Client: My target is YbeY, a bacterial endoribonuclease, and my binder is an antibody Fv. What is the site like?

Consultant: It spans several strands, neighbouring helices and an arginine-rich loop, mixing charged and hydrophobic surface.

Client: The target sequence is: MKVWLNQRQRGRRVSKKLVTSVLRRVFESENRDGEISILFLDDNGILKLNRKYRGIERPTDVLSFALNQGDFPDPQPEMWGDIVISVETAARQAVEAGDSFEDEITRLLVHGALHLLGYDHERSKKDAARMRRMEWKIISSMEKD

The starting heavy and light chains are: VH: QVQLQESGAEVMKPGASVKISCKATGYLNFPYIIEWVKQRPGHGLEWIGEIIPAFDNTYYNEKFKGKATFTADTSSNTAYMQLSSLTSEDSAVYYCARLLDEIFYWGQGTTLTVSS VL: DIELTQSPATLSVTPGDSVSLSCRASQSISDYLHWYQQKSHESPRLLIKYATTLESGIPSRFSGSGSGTDFTLSINSVETEDFGMYFCQQAYDLPLTFGGGTKLEIK

Here is the predicted structure of the unmutated complex.
């Protein structure tokens, strides 16, 4: 699993080792391999992306740009796509949840990566439940490390 | 597999402007980031700033605000840096680089000579 | 801005010598430090990423150590192809900054 990481937020950095370990765990749990790109931004940066590509005039916590979609997805693509995370939103969500910043980053990375793998939480209650179970399974497996 | 090709060497007079191009070929993950760096003998490497072409996001080192302007043409995968009001202090090699994994993947450099 | 101070400015050695190059940051940058080599008339080349990780294709005589504020690039048994400039670069915060460089030259 090759992880490309760029950080364009100000202040708090995210560990490359953390990001890589999380994404490897997600892709190993799905018996997948390949390349993925991660971009950390502040709220203003992700707002511009959300506006341009989703038509939504506000920040969000995570955006995923999947390259492997449609009716006949490649089971082993070379490149899966991109995950973009707002560090500012992640920090606020961590405080609100009573979690560490690293725990919230982990949750957002797992969520974004499952989207790249074809999970969808907006299509039905069944799909949302399936995605939440997988998120919990993967996050729990990392806590035993 | 991403390769960067910069425009050729330039010789300019003081007070002029110049536009250096940086064409990217090969696979580009979305969104991508192009960095600009100045190198003068005796001054080392100086980060000028960057552009994220997908949403025209720019960040300039304060030292270069008013001197450098970044633009991009996403249809041709080409980034541009314009340097204005040239002086002999602007004589340098200028690199573009793609930022991957917080690491610069450098173009070949463009030599700019500003002769008085 | 985060300042990187490299020392020494110049290091004159005979091939076969082992050397260490220092990079000191003005504040903690964790392991967000990269080392580049630049030979005459060439673009910089990555040697070490994230303070300690050797880039693929770089000879094992190169190694990196340190974290926080103090970082070292080591070359075990310098070869003639190793002469040139060495720069550290921090990737911790904007603006991105480079050290002033260490010139490794033949004695």
């Amino acid at each position: 699993m090759k992880v490309w990481l760029n950080q364009r937020q100000r202040g708090r950095r995210v560990s490359k080792k953390l990001v890589t370990s999380v994404l490897r765990r997600v892709f190993e749990s799905e018996n997948r391999d390949g390349e993925i790109s991660i971009l950390f931004l502040d709220d203003n940066g992700i707002l511009k992306l959300n506006r341009k590509y989703r038509g939504i005039e506000r920040p969000t916590d995570v955006l995923s740009f999947a390259l492997n979609q449609g009716d006949f997805p490649d089971p082993q693509p070379e490149m899966w796509g991109d995950i973009v995370i707002s560090v500012e939103t992640a920090a606020r969500q961590a405080v609100e949840a009573g979690d560490s910043f690293e725990d919230e980053i982990t949750r957002l990375l797992v969520h974004g990566a499952l989207h790249l793998l074809g999970y969808d939480h907006e299509r039905s209650k069944k799909d949302a439940a399936r995605m939440r179970r997988m998120e919990w399974k993967i996050i729990s497996s990392m806590e035993k490390d | 597999q991403v390769q960067l090709q910069e425009s050729g060497a330039e010789v300019m007079k003081p007070g002029a402007s110049v536009k250096i191009s940086c064409k990217a070929t090969g696979y580009l993950n979305f969104p991508y980031i192009i960095e600009w760096v100045k190198q003068r003998p005796g001054h080392g490497l100086e980060w000028i700033g960057e552009i994220i072409p997908a949403f025209d996001n720019t960040y300039y080192n304060e030292k270069f605000k008013g001197k450098a302007t970044f633009t991009a043409d996403t249809s041709s995968n080409t980034a541009y840096m314009q340097l204005s009001s040239l002086t002999s202090e602007d004589s340098a090699v200028y690199y573009c680089a793609r930022l991957l994994d917080e690491i610069f993947y450098w173009g070949q450099g463009t030599t700019l000579t500003v002769s008085s | 801005d985060i300042e990187l101070t490299q020392s020494p400015a110049t290091l004159s050695v005979t091939p076969g010598d082992s050397v260490s190059l220092s990079c000191r940051a003005s504040q903690s940058i964790s392991d967000y430090l990269h080392w580049y080599q630049q030979k005459s008339h060439e673009s910089p080349r990555l040697l070490i990423k994230y303070a300690t990780t050797l880039e693929s294709g770089i000879p094992s005589r190169f190694s990196g150590s340190g974290s926080g504020t103090d970082f070292t690039l080591s070359i075990n048994s310098v070869e003639t192809e190793d002469f040139g400039m060495y720069f550290c670069q921090q990737a911790y915060d904007l603006p991105l900054t480079f050290g002033g460089g260490t010139k490794l030259e033949i004695k």

Consultant: Numbering runs sequentially along each chain, and I label the antibody's residues heavy or light. All structures and changes in binding here are predictions, not measurements.

Client: For the first trial, comment on whether heavy Phe55Trp favours or disfavours binding.

Consultant: It is predicted to do neither. In CDR-H2, phenylalanine rests against target Leu49. Tryptophan also reaches Leu39, Tyr53, Phe65, Asp82 and Val84, but covering more surface brings no evident benefit. The starting sequence remains the working design.

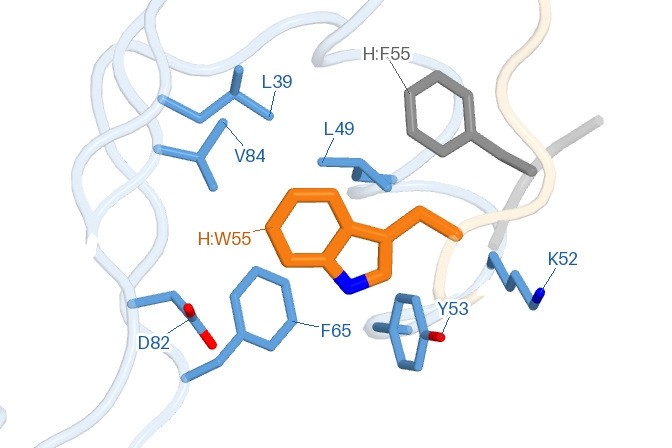
Heavy Phe55Trp near target Leu39, Leu49, Tyr53 and Phe65, with the old side chain gray, the new one orange and target residues blue. In every panel, a dashed line is a polar contact in that particular model; the description keeps to bonds found in a majority of the models.

Client: Does heavy Tyr59Val leave binding intact?

Consultant: Yes, essentially untouched in the prediction. This CDR-H2 tyrosine lies against target Arg10 and hydrogen-bonds to it, whereas valine makes no lasting contact. That interaction seems dispensable, but with nothing gained, tyrosine stays.

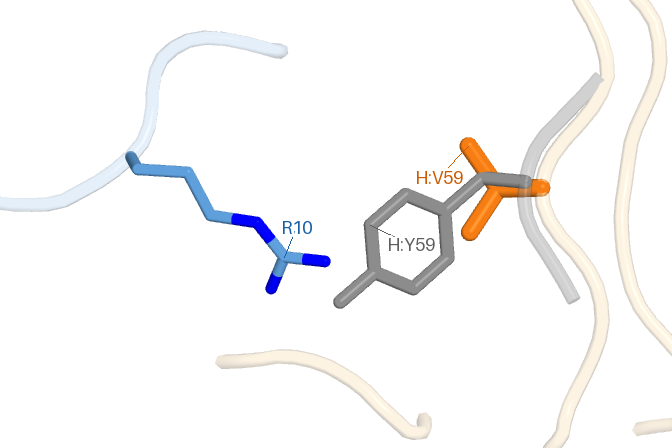
Heavy Tyr59Val beside target Arg10.

Client: Is the light Tyr92Gln variant worse at binding than the working design?

Consultant: No, they are computed to be comparable. Glutamine gives up the CDR-L3 ring's contact with target Arg13 but keeps the backbone hydrogen bond, which needs no particular side chain. Hydrogen bonds to target Gln7, Arg10 and Lys52 disappear elsewhere, while heavy Phe55 gains contact with target Phe65. Tyrosine is retained.

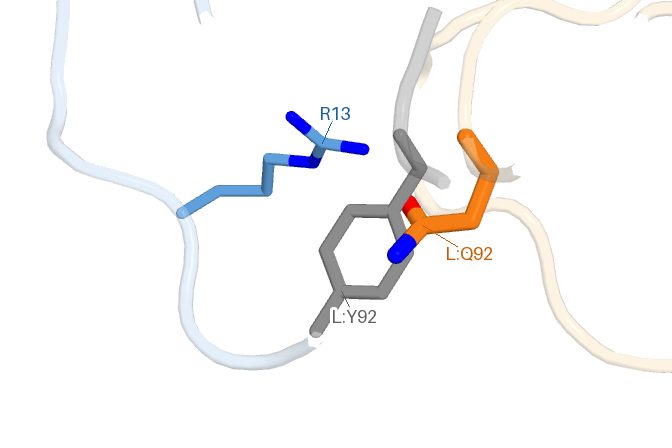
Light Tyr92Gln beside target Arg13.

Client: How does heavy Tyr105Phe affect binding?

Consultant: It has no clear predicted effect. Neither ring engages the target consistently from this CDR-H3 position, so removing the hydroxyl presumably costs little. The working design is unchanged.

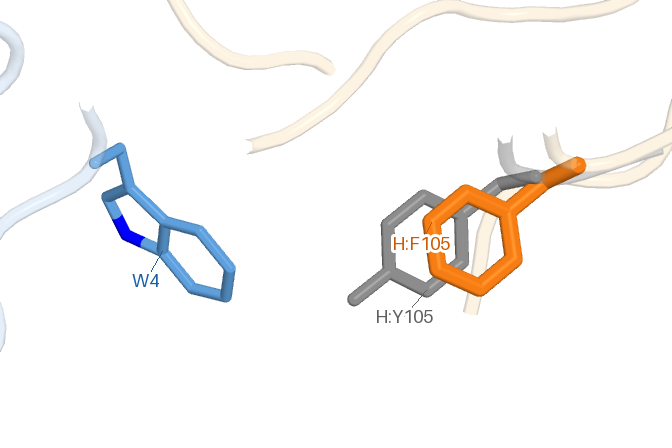
Heavy Tyr105Phe with target Trp4.

Client: Does binding survive heavy Ile33Tyr intact?

Consultant: No, the substitution is predicted to impair it. Isoleucine in CDR-H1 sits against target Asn6 and Arg8. Tyrosine keeps Asn6 but trades Arg8 for Leu39, and hydrogen bonds to target Gln7 and Arg10 vanish elsewhere. The ring may fit poorly here, so isoleucine stays.

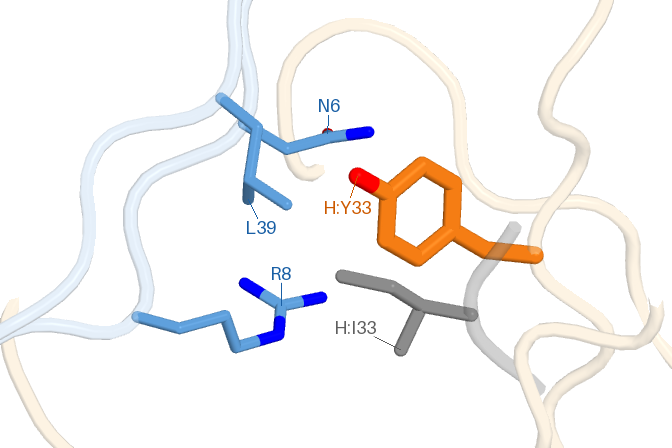
Heavy Ile33Tyr among target Asn6, Arg8 and Leu39.

Client: Is the heavy Phe30Ile variant a worse binder than the working design?

Consultant: No, it is predicted to be better. Both CDR-H1 side chains meet target Tyr53 and Phe65, an aromatic patch suited to hydrophobic partners, and the backbone hydrogen bond to Asp82 persists. Elsewhere, contacts with target Gln7 and Arg10 are lost, so the contacts do not explain the gain. Ile30 enters the working design.

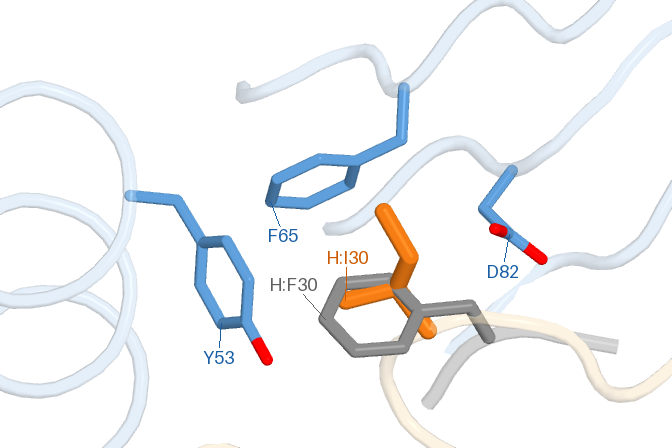
Heavy Phe30Ile with target Tyr53, Phe65 and Asp82.

Client: Comment on whether heavy Pro53Gln helps or hinders binding.

Consultant: Neither, by the prediction. The CDR-H2 proline only grazes target Lys52, and glutamine finds no regular partner. The position appears peripheral, and proline is kept.

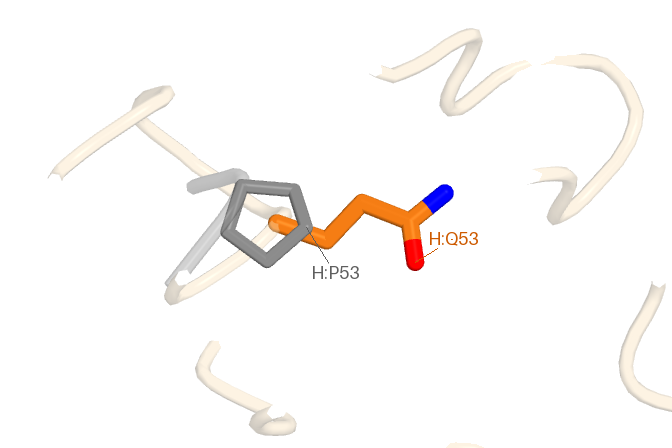
Heavy Pro53Gln, with no target residue near enough to draw.

Client: Does light Tyr50Asp preserve binding?

Consultant: Yes, modelled binding is about the same. The CDR-L2 tyrosine just brushes target Leu5, while aspartate forms a salt bridge with Lys16. That lysine already pairs with heavy Asp101, so another acid may add little. The substitution is not carried forward.

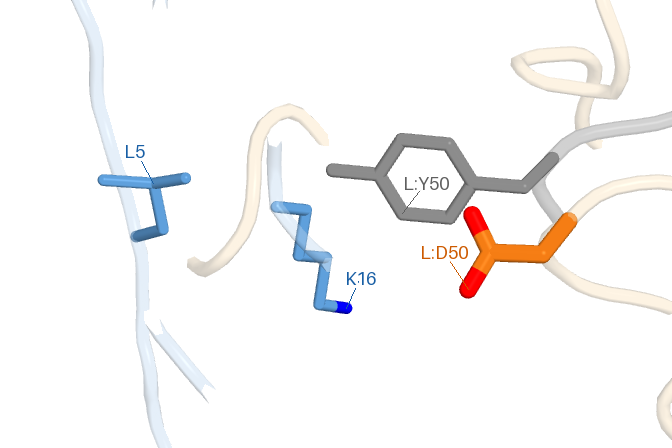
Light Tyr50Asp near target Leu5 and Lys16.

Client: Is heavy Phe55Val worse for binding than the working design?

Consultant: No, it is computed to be better. In the working design, phenylalanine touches target Leu41, Lys48 and Leu49, and valine retains Lys48 and Leu49. Elsewhere, heavy Asn29 meets target Asp82, while target Arg13 gains a salt bridge from heavy Glu102 and a hydrogen bond from the light Ala91 backbone. Since tryptophan is neutral, bulk is not simply harmful, but a compact side chain may let other loops settle more favourably. Val55 is carried forward.

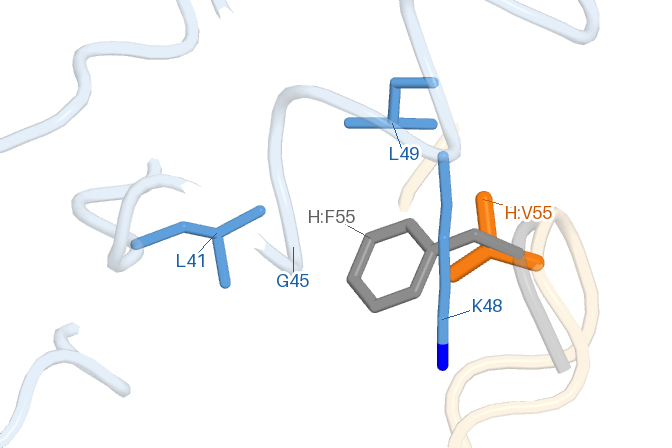
Heavy Phe55Val with target Leu41, Gly45, Lys48 and Leu49.

Client: Does heavy Ile33Val favour or disfavour binding?

Consultant: It strongly disfavours predicted binding. Isoleucine now only skims target Asn6, Arg8 and Leu39. Valine lies against Arg8, as does heavy Leu99, but the newly gained bonds to target Arg13 disappear. The local contacts hardly explain so large a drop. With tyrosine also worse, I infer a need for isoleucine's particular shape, and it stays.

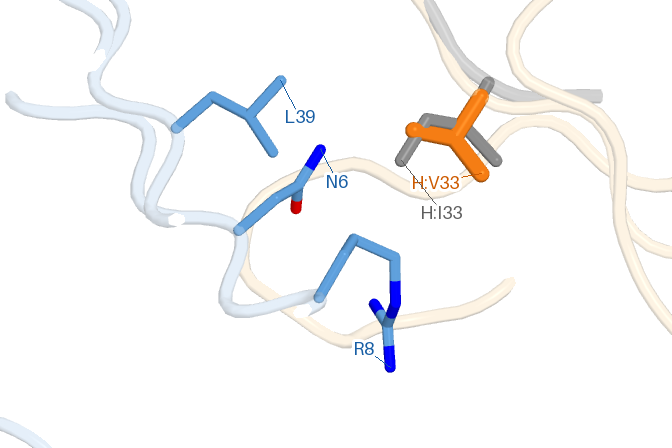
Heavy Ile33Val among target Asn6, Arg8 and Leu39.

Client: Does heavy Pro31Thr leave binding intact?

Consultant: Yes, the prediction is essentially unchanged. Like the CDR-H1 proline, threonine nestles against target Leu39 and Asp82, and it adds backbone and side-chain hydrogen bonds to Asp82. These may merely replace bonds to water. Proline remains.

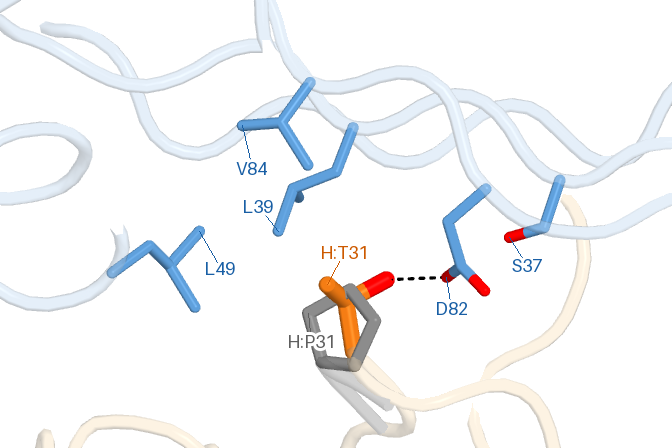
Heavy Pro31Thr near target Leu39 and Asp82.

Client: Is the heavy Asp101Leu variant worse than the working design?

Consultant: Yes, its predicted binding is far worse. This CDR-H3 aspartate lies against target Trp4 and Lys16, forms a salt bridge with Lys16 and hydrogen-bonds to the Leu5 backbone, while its own backbone bonds to Asn6. The variant has no reliably placed complex, so its contacts are unknown. Leucine cannot supply the carboxylate's interactions, which probably anchor the loop. Aspartate stays.

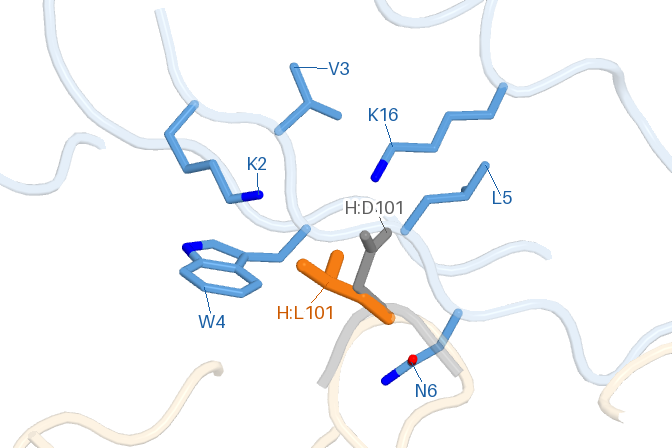
Heavy Asp101Leu laid onto the earlier design's pose, near target Trp4, Leu5, Asn6 and Lys16.

Client: Comment on whether heavy Ile30Val favours or disfavours binding.

Consultant: It is expected to do neither. Valine preserves the contacts with target Tyr53 and Phe65 and the backbone bond to Asp82, although heavy Glu102 loses its salt bridge to target Arg13. A smaller hydrophobic residue seems sufficient, but the working design keeps isoleucine.

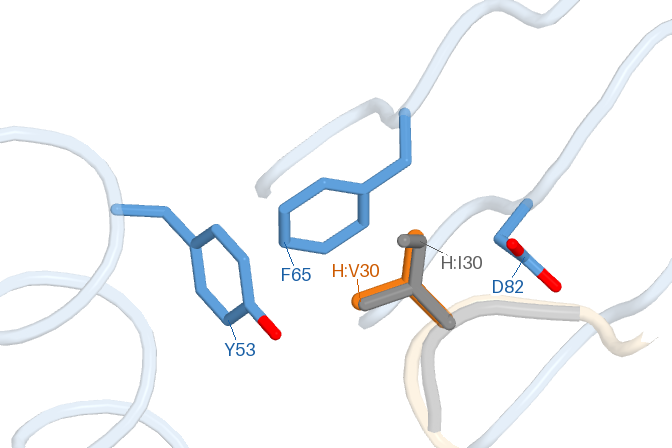
Heavy Ile30Val with target Tyr53, Phe65 and Asp82.

Client: Does the reversion heavy Ile30Phe keep binding intact?

Consultant: Yes, computed binding is much the same, and so are this position's partners. Heavy Asn29 and Pro31 lose touch with target Asp82, while Pro31 reaches target Leu49 and Val84. Isoleucine stays, but its earlier advantage does not recur alongside heavy Val55, so it may depend on context.

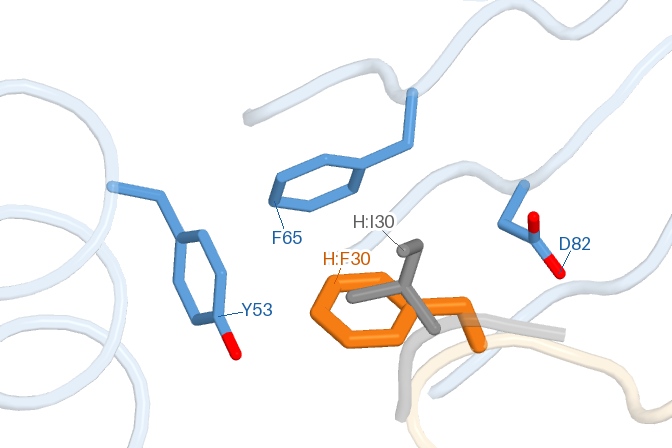
Heavy Ile30Phe with target Tyr53, Phe65 and Asp82.

Client: Is the light Leu96Asp variant worse at binding than the working design?

Consultant: No, it is predicted to be better. The CDR-L3 leucine scarcely reaches target Arg8, whereas aspartate forms a salt bridge with it. Heavy Ile33, Ile52 and Val55 gain contacts with target Arg8, Leu41 and Lys52 respectively, though some interactions with target Arg13 and Asp82 are lost. Matching the arginine's charge is the likeliest benefit. Asp96 joins the working design.

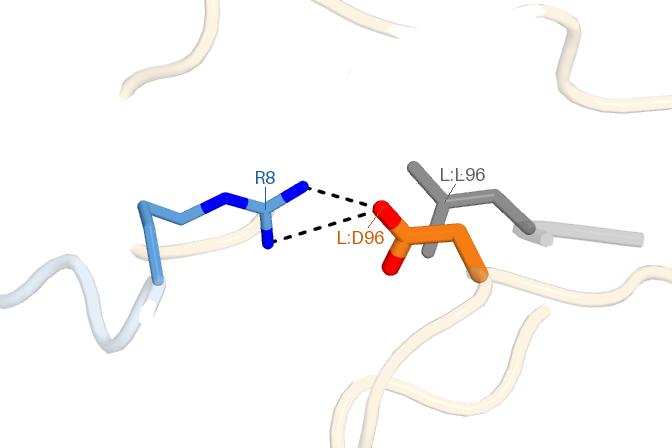
Light Leu96Asp beside target Arg8.

Client: What does heavy Pro31Ser do for binding?

Consultant: It disfavours binding in the prediction. Serine hydrogen-bonds to target Asp82 but loses proline's snug contact with that residue and Leu39. Heavy Ile30 gains interactions with Asp82, while heavy Ile52 leaves target Leu41. Threonine keeps the snug contact and is tolerated, suggesting that nonpolar bulk matters more here than a hydrogen bond. Proline stays.

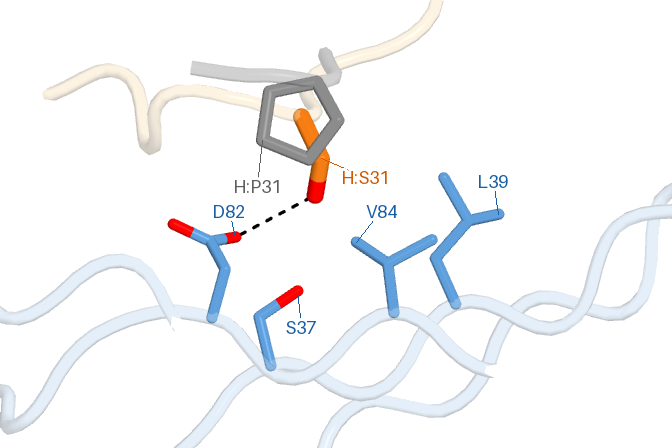
Heavy Pro31Ser near target Leu39 and Asp82.

Client: Which design is best overall?

Consultant: The one carrying heavy Phe30Ile, heavy Phe55Val and light Leu96Asp. It is predicted to bind far better than the start, with a confidently modelled interface.

Its sequences are: VH: QVQLQESGAEVMKPGASVKISCKATGYLNIPYIIEWVKQRPGHGLEWIGEIIPAVDNTYYNEKFKGKATFTADTSSNTAYMQLSSLTSEDSAVYYCARLLDEIFYWGQGTTLTVSS VL: DIELTQSPATLSVTPGDSVSLSCRASQSISDYLHWYQQKSHESPRLLIKYATTLESGIPSRFSGSGSGTDFTLSINSVETEDFGMYFCQQAYDLPDTFGGGTKLEIK

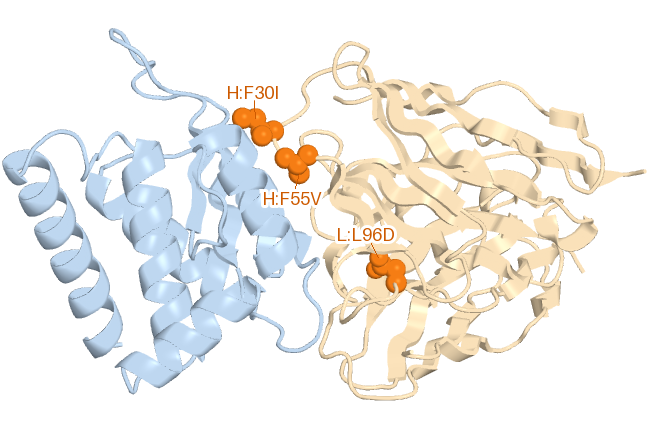
The whole final complex, with the target pale blue, the binder pale orange and side chains that differ from the start as orange spheres.

Client: What does this target want from a binder?

Consultant: The predictions favour acids facing its central positive charges. Heavy Asp101 pairs with target Lys16 and helps hold CDR-H3 along the strand from Trp4 to Gln7. Target Arg8 is surrounded by light Asp96 and heavy Glu35, Glu50 and Glu102, though of these only position 96 is tested.

They also favour well-fitted nonpolar side chains: isoleucine at heavy 33 beside target Asn6 and Arg8, valine at heavy 55 against target Lys48 and Leu49, and proline or threonine at heavy 31 against target Leu39. Heavy 30 accepts isoleucine, valine or phenylalanine against target Tyr53 and Phe65.

They argue against leucine at heavy 101, tyrosine or valine at heavy 33, and serine at heavy 31. Heavy 53, 59 and 105 and light 50 and 92 tolerate the substitutions tried, and extra contacts alone, even a salt bridge, do not ensure stronger predicted binding.